Fitting a minibinder to an N-acetyltransferase domain

The surface this binder covers runs from a set of strands, where hydrophobic side chains lie among charged ones, across a helix to a proline-rich loop. It belongs to an N-acetyltransferase domain-containing protein from Rhodobacterales. The binder has 63 residues and two helices. All structures and binding effects here are model predictions, so experiments might show something different.

Target: MTINNLESESKKLALIHSLCFEKHPPPYSENTIQGFLKDKNYHLVKEEEKGFALARVIENVSELITLAVVPEFRRSGIANKLLCELIEKIKILGANQFTLEVAENNTPAINLYRKFNFQSLHRRKNYFSNKQDCLDAIVFIKLL

Starting binder: SRPGETALEMIDRYPREKAELFDQFERELDRFEAENPGASEDEVWRFGLAAFDRLQAAIRKLN

Backbone model:
């Protein structure tokens, strides 16, 4: 990926992310996404302009960094497709564990992850807000 | 992972170190609010986004 393509891609993905996330988690900046795309441990799957997902893979351990689908396209199966594609990719890379964190009020995402046989491990306090505005994250794991 | 580290050791270390970085991030937000009691909600939020960006960069360095 050339430098110009990297910057253009980072802007597109940051825009998609900002349409999906506000506080828990906050949206990733272009700079943060550019950092992910340059890092060999981070792996992207996308549906052009409709959504994307990122995973971090180190040896046999992987973590879902984000799964974002433009709200207009949420009921069209794109999240399912992206998650399927990402799981296949990280398995080829050697992952046998796949973890994630999701805000406790994100019922659609929680339902999706349970459908993909993720199991909840525990709850974790979200650190970005003060205590009155804090929202717990549910930690899930899937064995691959 | 680090040189000589097993996968089991990394599975224990990474969550602990990530939690430490989140704790540092929270303290940074607390300090900003304490030092800037007149800051608007937007100013606090913008500082938080910048701090979150730094947190993500630090997490990426946890190999």
């Amino acid at each position: 990926m050339t430098i110009n393509n990297l910057e253009s891609e980072s802007k597109k993905l940051a825009l998609i992310h900002s349409l999906c996330f506000e506080k828990h988690p906050p949206p990733y900046s272009e700079n943060t996404i550019q950092g992910f795309l340059k890092d060999k441990n981070y792996h992207l799957v996308k549906e052009e302009e409709k959504g994307f997902a990122l995973a971090r893979v180190i040896e046999n351990v992987s973590e879902l960094i984000t799964l974002a689908v433009v709200p207009e396209f949420r009921r069209s199966g794109i999240a399912n497709k992206l998650l399927c594609e990402l799981i296949e990719k990280i398995k080829i890379l050697g992952a046998n564990q796949f973890t994630l964190e999701v805000a406790e009020n994100n019922t659609p995402a929680i339902n999706l992850y349970r459908k993909f046989n993720f199991q909840s491990l525990h709850r974790r306090k979200n650190y970005f807000s003060n205590k009155q505005d804090c929202l717990d994250a549910i930690v899930f794991i899937k064995l691959l | 992972s680090r040189p000589g580290e097993t996968a089991l050791e990394m599975i224990d270390r990474y969550p602990r170190e990530k939690a430490e970085l989140f704790d540092q991030f929270e303290r940074e937000l607390d300090r900003f609010e304490a030092e800037n009691p007149g800051a608007s909600e937007d100013e606090v939020w913008r500082f938080g986004l910048a701090a979150f960006d730094r947190l993500q960069a630090a997490i990426r360095k946890l190999n």

Each step edits the reference, meaning the best binder so far, and is compared with it.

Would the binder bind better or worse after A to L at position 7, M to N at position 10 and Y to F at position 14? Prediction: worse, apparently. In the reference's first helix, A7 grazes the target, M10 rests on target I58, and Y14 hydrogen-bonds to target R56 and E63. The variant cannot be placed reliably. Losing the hydrophobic methionine or the tyrosine hydroxyl could be responsible, but the edits cannot be separated.

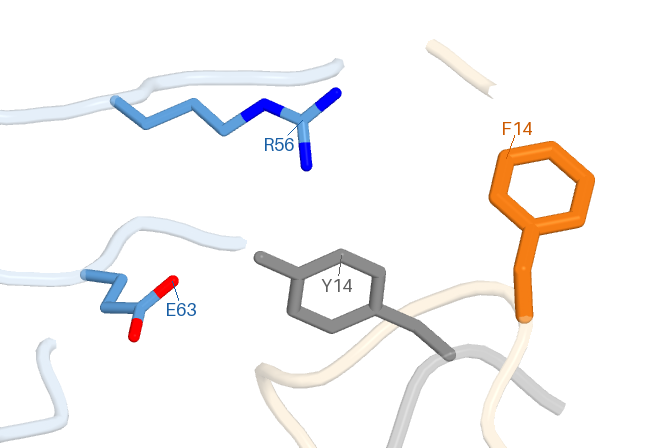
Y to F at position 14, overlaid on the reference pose near target R56 and E63, with the old side chain gray, the new one orange and target residues blue. Throughout, dashed lines are the polar contacts of just the one model drawn; the text goes by what most predictions agree on, which may be fewer bonds.

Could L to A at position 49 weaken the interaction with the target? Prediction: unlikely; it should strengthen it. L49, in the second helix, leans on target P26, whereas alanine makes no lasting contact. Binder W45 also loses its packing against target E22 and P26. These losses do not explain the gain, but A49 joins the reference.

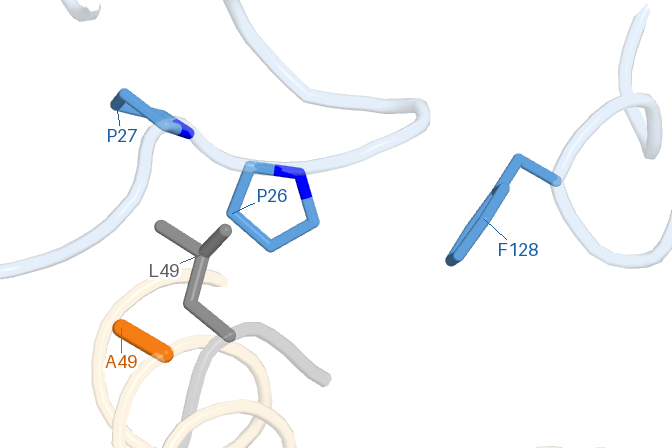
L to A at position 49, with target P26, P27 and F128.

Would I to L at position 11 tighten or loosen the grip on the target? Prediction: neither, likely. This first-helix isoleucine sits against target V61, while leucine only brushes V61, Q97 and T99. Their similar size and hydrophobicity may make the exchange tolerable. The reference keeps I11.

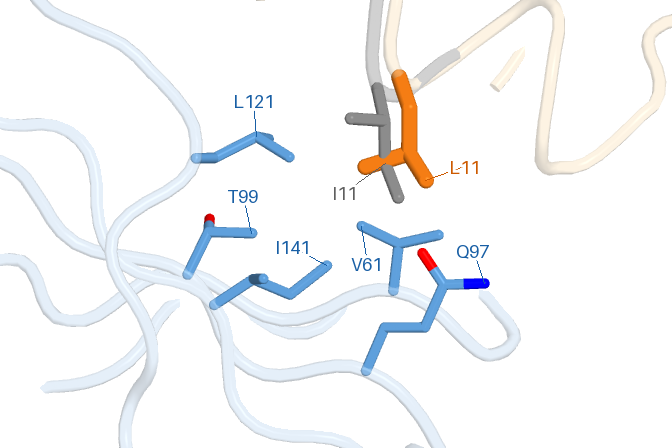
I to L at position 11, with target V61, Q97 and T99.

Would binding be better or worse after F to V at position 52? Prediction: much worse. From the second helix, F52 nestles against target P25, P26, Y28 and F128. With valine, no dependable binding arrangement emerges, probably because it is too short to reach across these proline and aromatic rings.

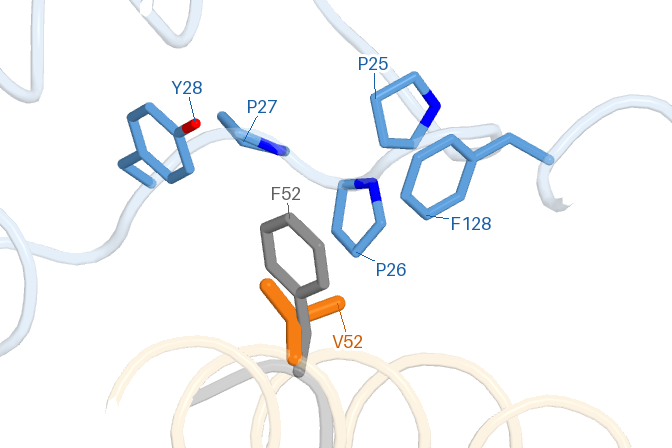
F to V at position 52, overlaid on the reference pose near target P25, P26, Y28 and F128.

Could S to Q at position 1, K to V at position 61 and L to Q at position 62 weaken the interaction? Prediction: yes, it likely weakens greatly. At the binder's two ends, S1 hydrogen-bonds to target E59 and L62 has a backbone hydrogen bond with target R56, while K61 has no regular partner. The variant's placement is uncertain. The ends may be disturbed, though no single edit can be blamed.

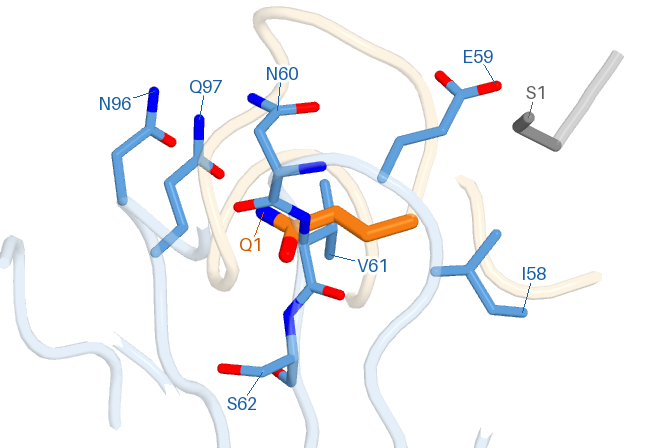
S to Q at position 1, overlaid on the reference pose near target I58, E59 and N60.

Would A to I at position 19, E to H at position 26 and N to F at position 63 tighten or loosen the grip? Prediction: loosen it. On the first helix, A19 lies against target Y127 and E26 skims target N126 and Y127; the terminal N63 just reaches target I58. The variant has no clear placement. Isoleucine might crowd Y127, but either of the other edits could also matter.

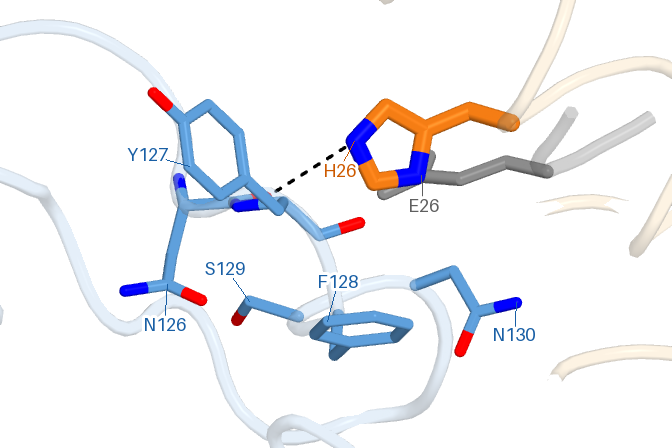
E to H at position 26, with target N126, Y127 and F128.

Would the binder fare better or worse with A to T at position 7, Y to K at position 14 and K to Y at position 18? Prediction: far worse. A7 makes only glancing contact, but Y14 hydrogen-bonds to target R56 and E63, and K18 forms salt bridges with target E63 and E101. The variant finds no convincing fit. Plausibly, the combination takes a positive charge away from two glutamates and puts one near an arginine.

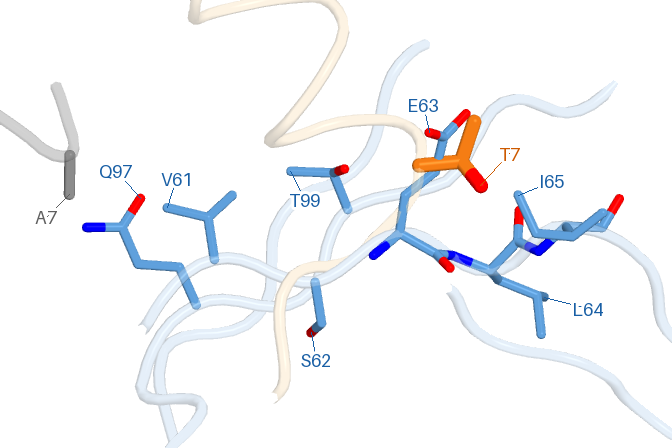
A to T at position 7, overlaid on the reference pose near target V61, Q97 and T99.

Could E to Q at position 41 weaken the interaction? Prediction: yes, it likely does. E41, on the second helix, forms a salt bridge with target K23. Glutamine has a similar shape but no charge, and it leaves the binding arrangement uncertain, which suggests that the charge matters.

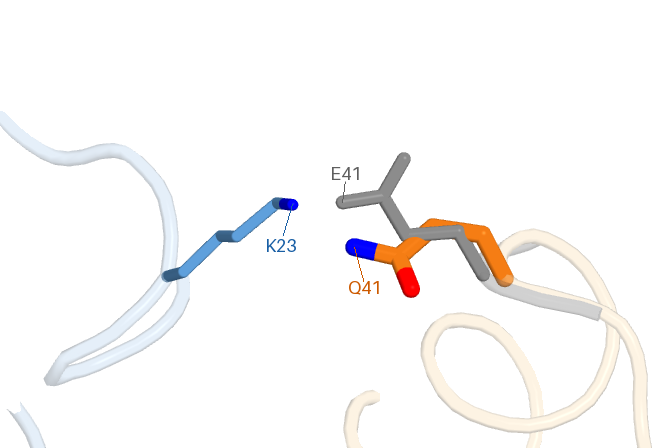
E to Q at position 41, overlaid on the reference pose near target K23.

Would E to Y at position 41 tighten or loosen the hold? Prediction: loosen it sharply. Tyrosine also removes the charge that pairs with target K23, and again the binder cannot be positioned reliably. The bulky ring may add a further cost.

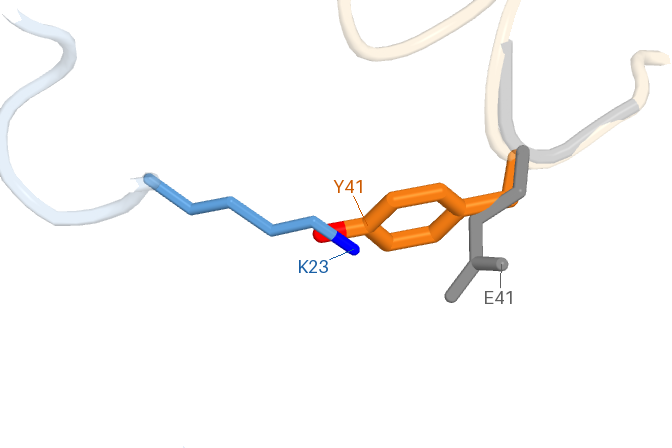
E to Y at position 41, overlaid on the reference pose near target K23.

Would binding be better or worse after F to I at position 22? Prediction: worse, it seems. F22, on the first helix, presses against target Y127 and F128. The variant's contacts are unclear, but a shorter, branched side chain probably suits these two aromatics less well than a flat ring.

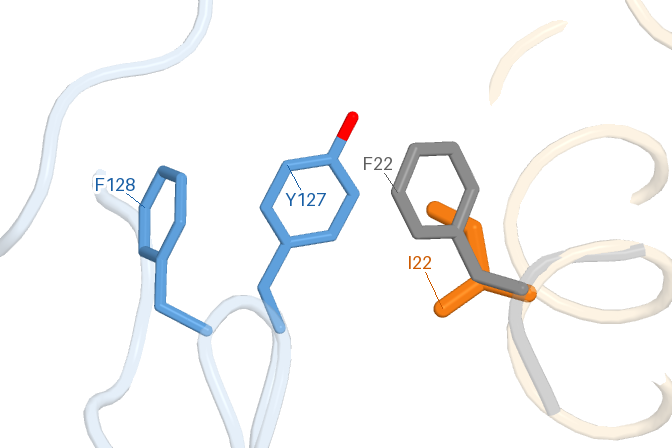
F to I at position 22, with target Y127 and F128.

Could K to Y at position 61 weaken the interaction? Prediction: yes, and probably by a lot. K61, at the end of the second helix, has no persistent target contact, yet the tyrosine variant lacks a trustworthy pose. The contacts do not explain this.

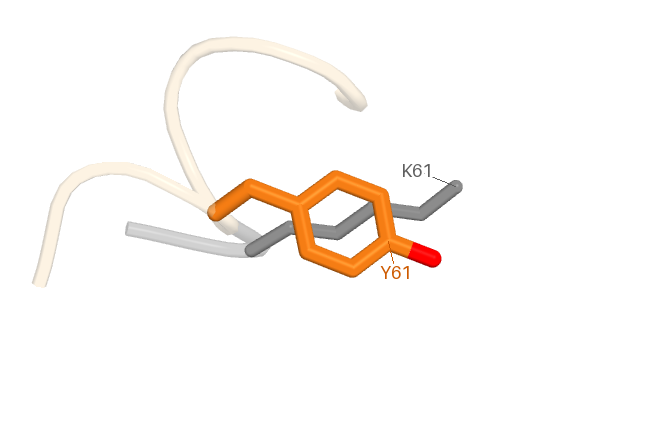
K to Y at position 61, with no target residue close enough to draw.

Would P to Y at position 15 tighten or loosen the grip? Prediction: tighten it greatly. The proline makes no lasting contact. Tyrosine hydrogen-bonds to target E63 and T99, lies against both as well as E101, R124 and V139, and has a backbone hydrogen bond with R124. Binder I11 gains packing against target T99, and binder S1 gains a backbone bond with target E59, while binder Y14 and I59 lose their bonds to target R56.

Tyrosine seems to fill unused space, with a hydroxyl suited to this partly polar patch. Removing proline may also steady the first helix. Y15 joins the reference.

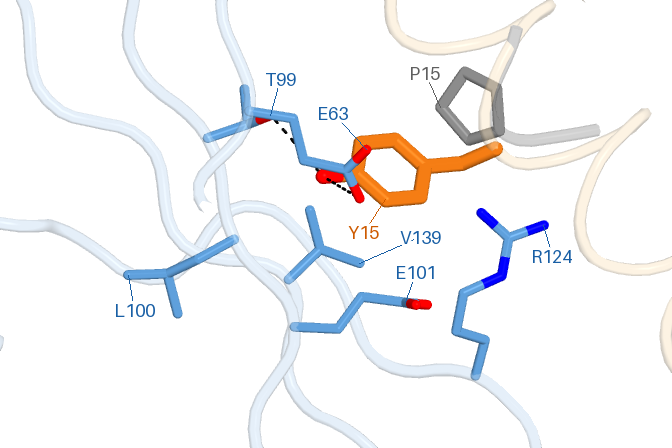
P to Y at position 15, with target E63, T99, E101, R124 and V139.

Would the binder bind better or worse after A to S at position 7? Prediction: neither, it should be similar. Alanine grazes target N60, V61 and Q97, and serine adds a hydrogen bond to N60. Meanwhile, binder F22 loses contact with target F128, perhaps offsetting any benefit. The reference keeps A7.

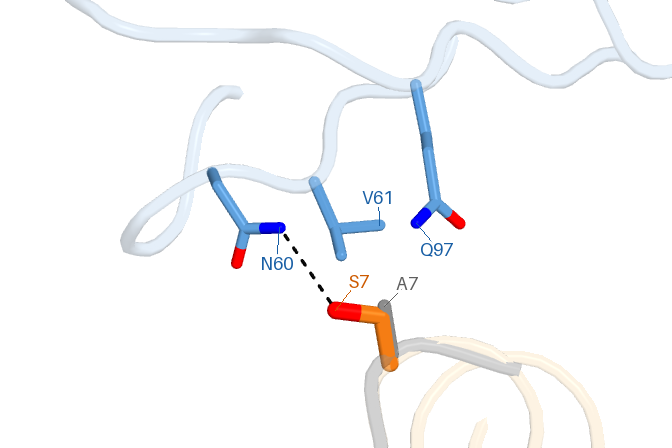
A to S at position 7, with target N60, V61 and Q97.

Could G to K at position 48 weaken the interaction? Prediction: unlikely; it should stay similar. Where glycine has no steady partner, lysine reaches from the second helix to hydrogen-bond with target H24 and the backbone of K23, and rests on P26. The cost of immobilizing a flexible, water-loving side chain may cancel these gains. The reference is unchanged.

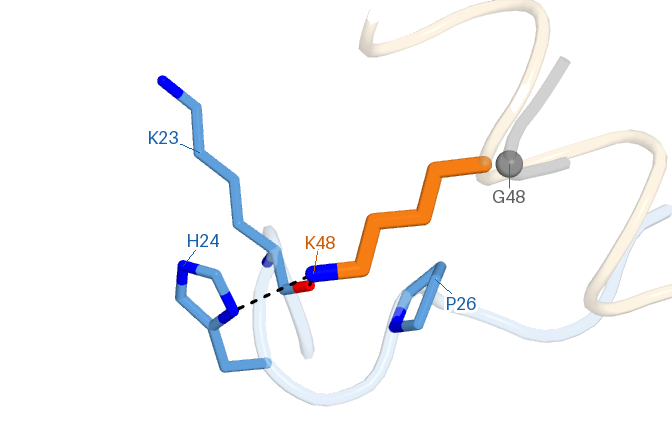
G to K at position 48, with target K23, H24 and P26.

Would S to N at position 1, L to Q at position 62 and N to E at position 63 tighten or loosen the hold? Prediction: loosen it considerably. In the reference, these terminal residues meet target E59, R56 and, faintly, I58. The variant has no dependable placement. It shares Q62 and the loss of S1 with the earlier step that edits both ends, so either could be at fault, but neither is tested alone.

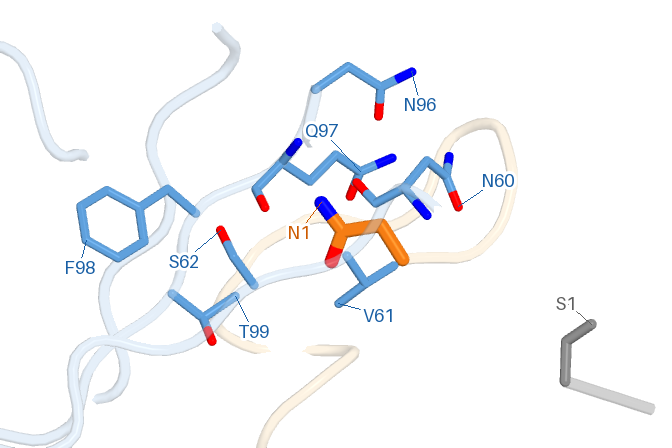
S to N at position 1, overlaid on the reference pose near target N60, V61 and Q97.

Would binding be better or worse after V to Y at position 44, G to K at position 48 and A to Q at position 49? Prediction: better. None of the three old second-helix residues touches the target consistently. Now Y44 grazes target K131, Q49 brushes target P26, P27 and S29, and K48 bonds to target H24 and the K23 backbone while lying against H24 and P26. Target H24 also gains packing from binder F25 and a hydrogen bond from binder E26, though binder F22 loses target F128.

Since K48 alone makes little difference, the gain presumably comes from its companions or from the combination. All three edits are kept.

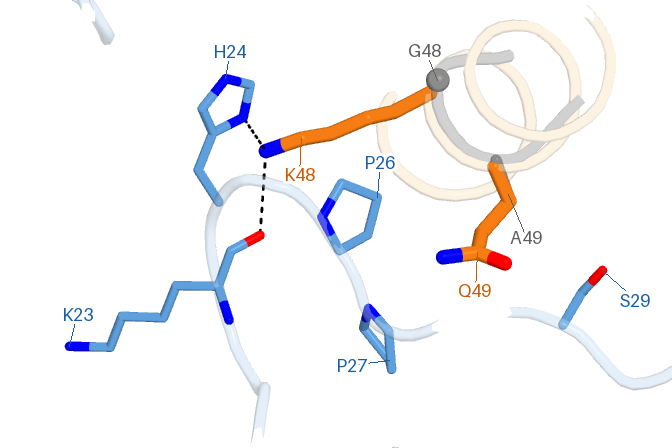
G to K at position 48 and A to Q at position 49, with target K23, H24, P26, P27 and S29.

This design is the best overall. It differs from the start by Y15, Y44, K48 and Q49, has a confidently modelled interface, and is predicted to bind far better.

Final binder: SRPGETALEMIDRYYREKAELFDQFERELDRFEAENPGASEDEYWRFKQAAFDRLQAAIRKLN

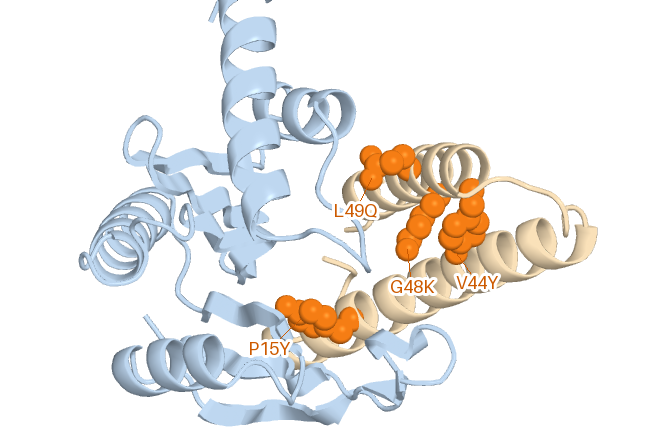
The final complex, with the target pale blue, the binder pale orange and side chains that differ from the start as orange spheres.

Against the target's strands, the predictions favor tyrosine at binder position 15, the single edit with the largest gain. Beside it, the best design retains hydrophobic M10 and I11, a hydrogen-bonding Y14, and a positive K18 facing target E63 and E101. Aromatic rings are favored at binder position 22, against target Y127, and especially at 52, against the proline-rich loop. So is glutamate at binder position 41, although its salt bridge is not among the final contacts. Binder Y44, K48 and Q49 are favored as a set.

The predictions argue against swapping those two rings for smaller branched side chains, neutralizing position 41, putting tyrosine at 61, or making the combined edits tried at the binder's ends and around Y14. They also caution against choosing an edit for a new hydrogen bond alone, since S7 and K48 each add bonding without improving predicted binding on their own.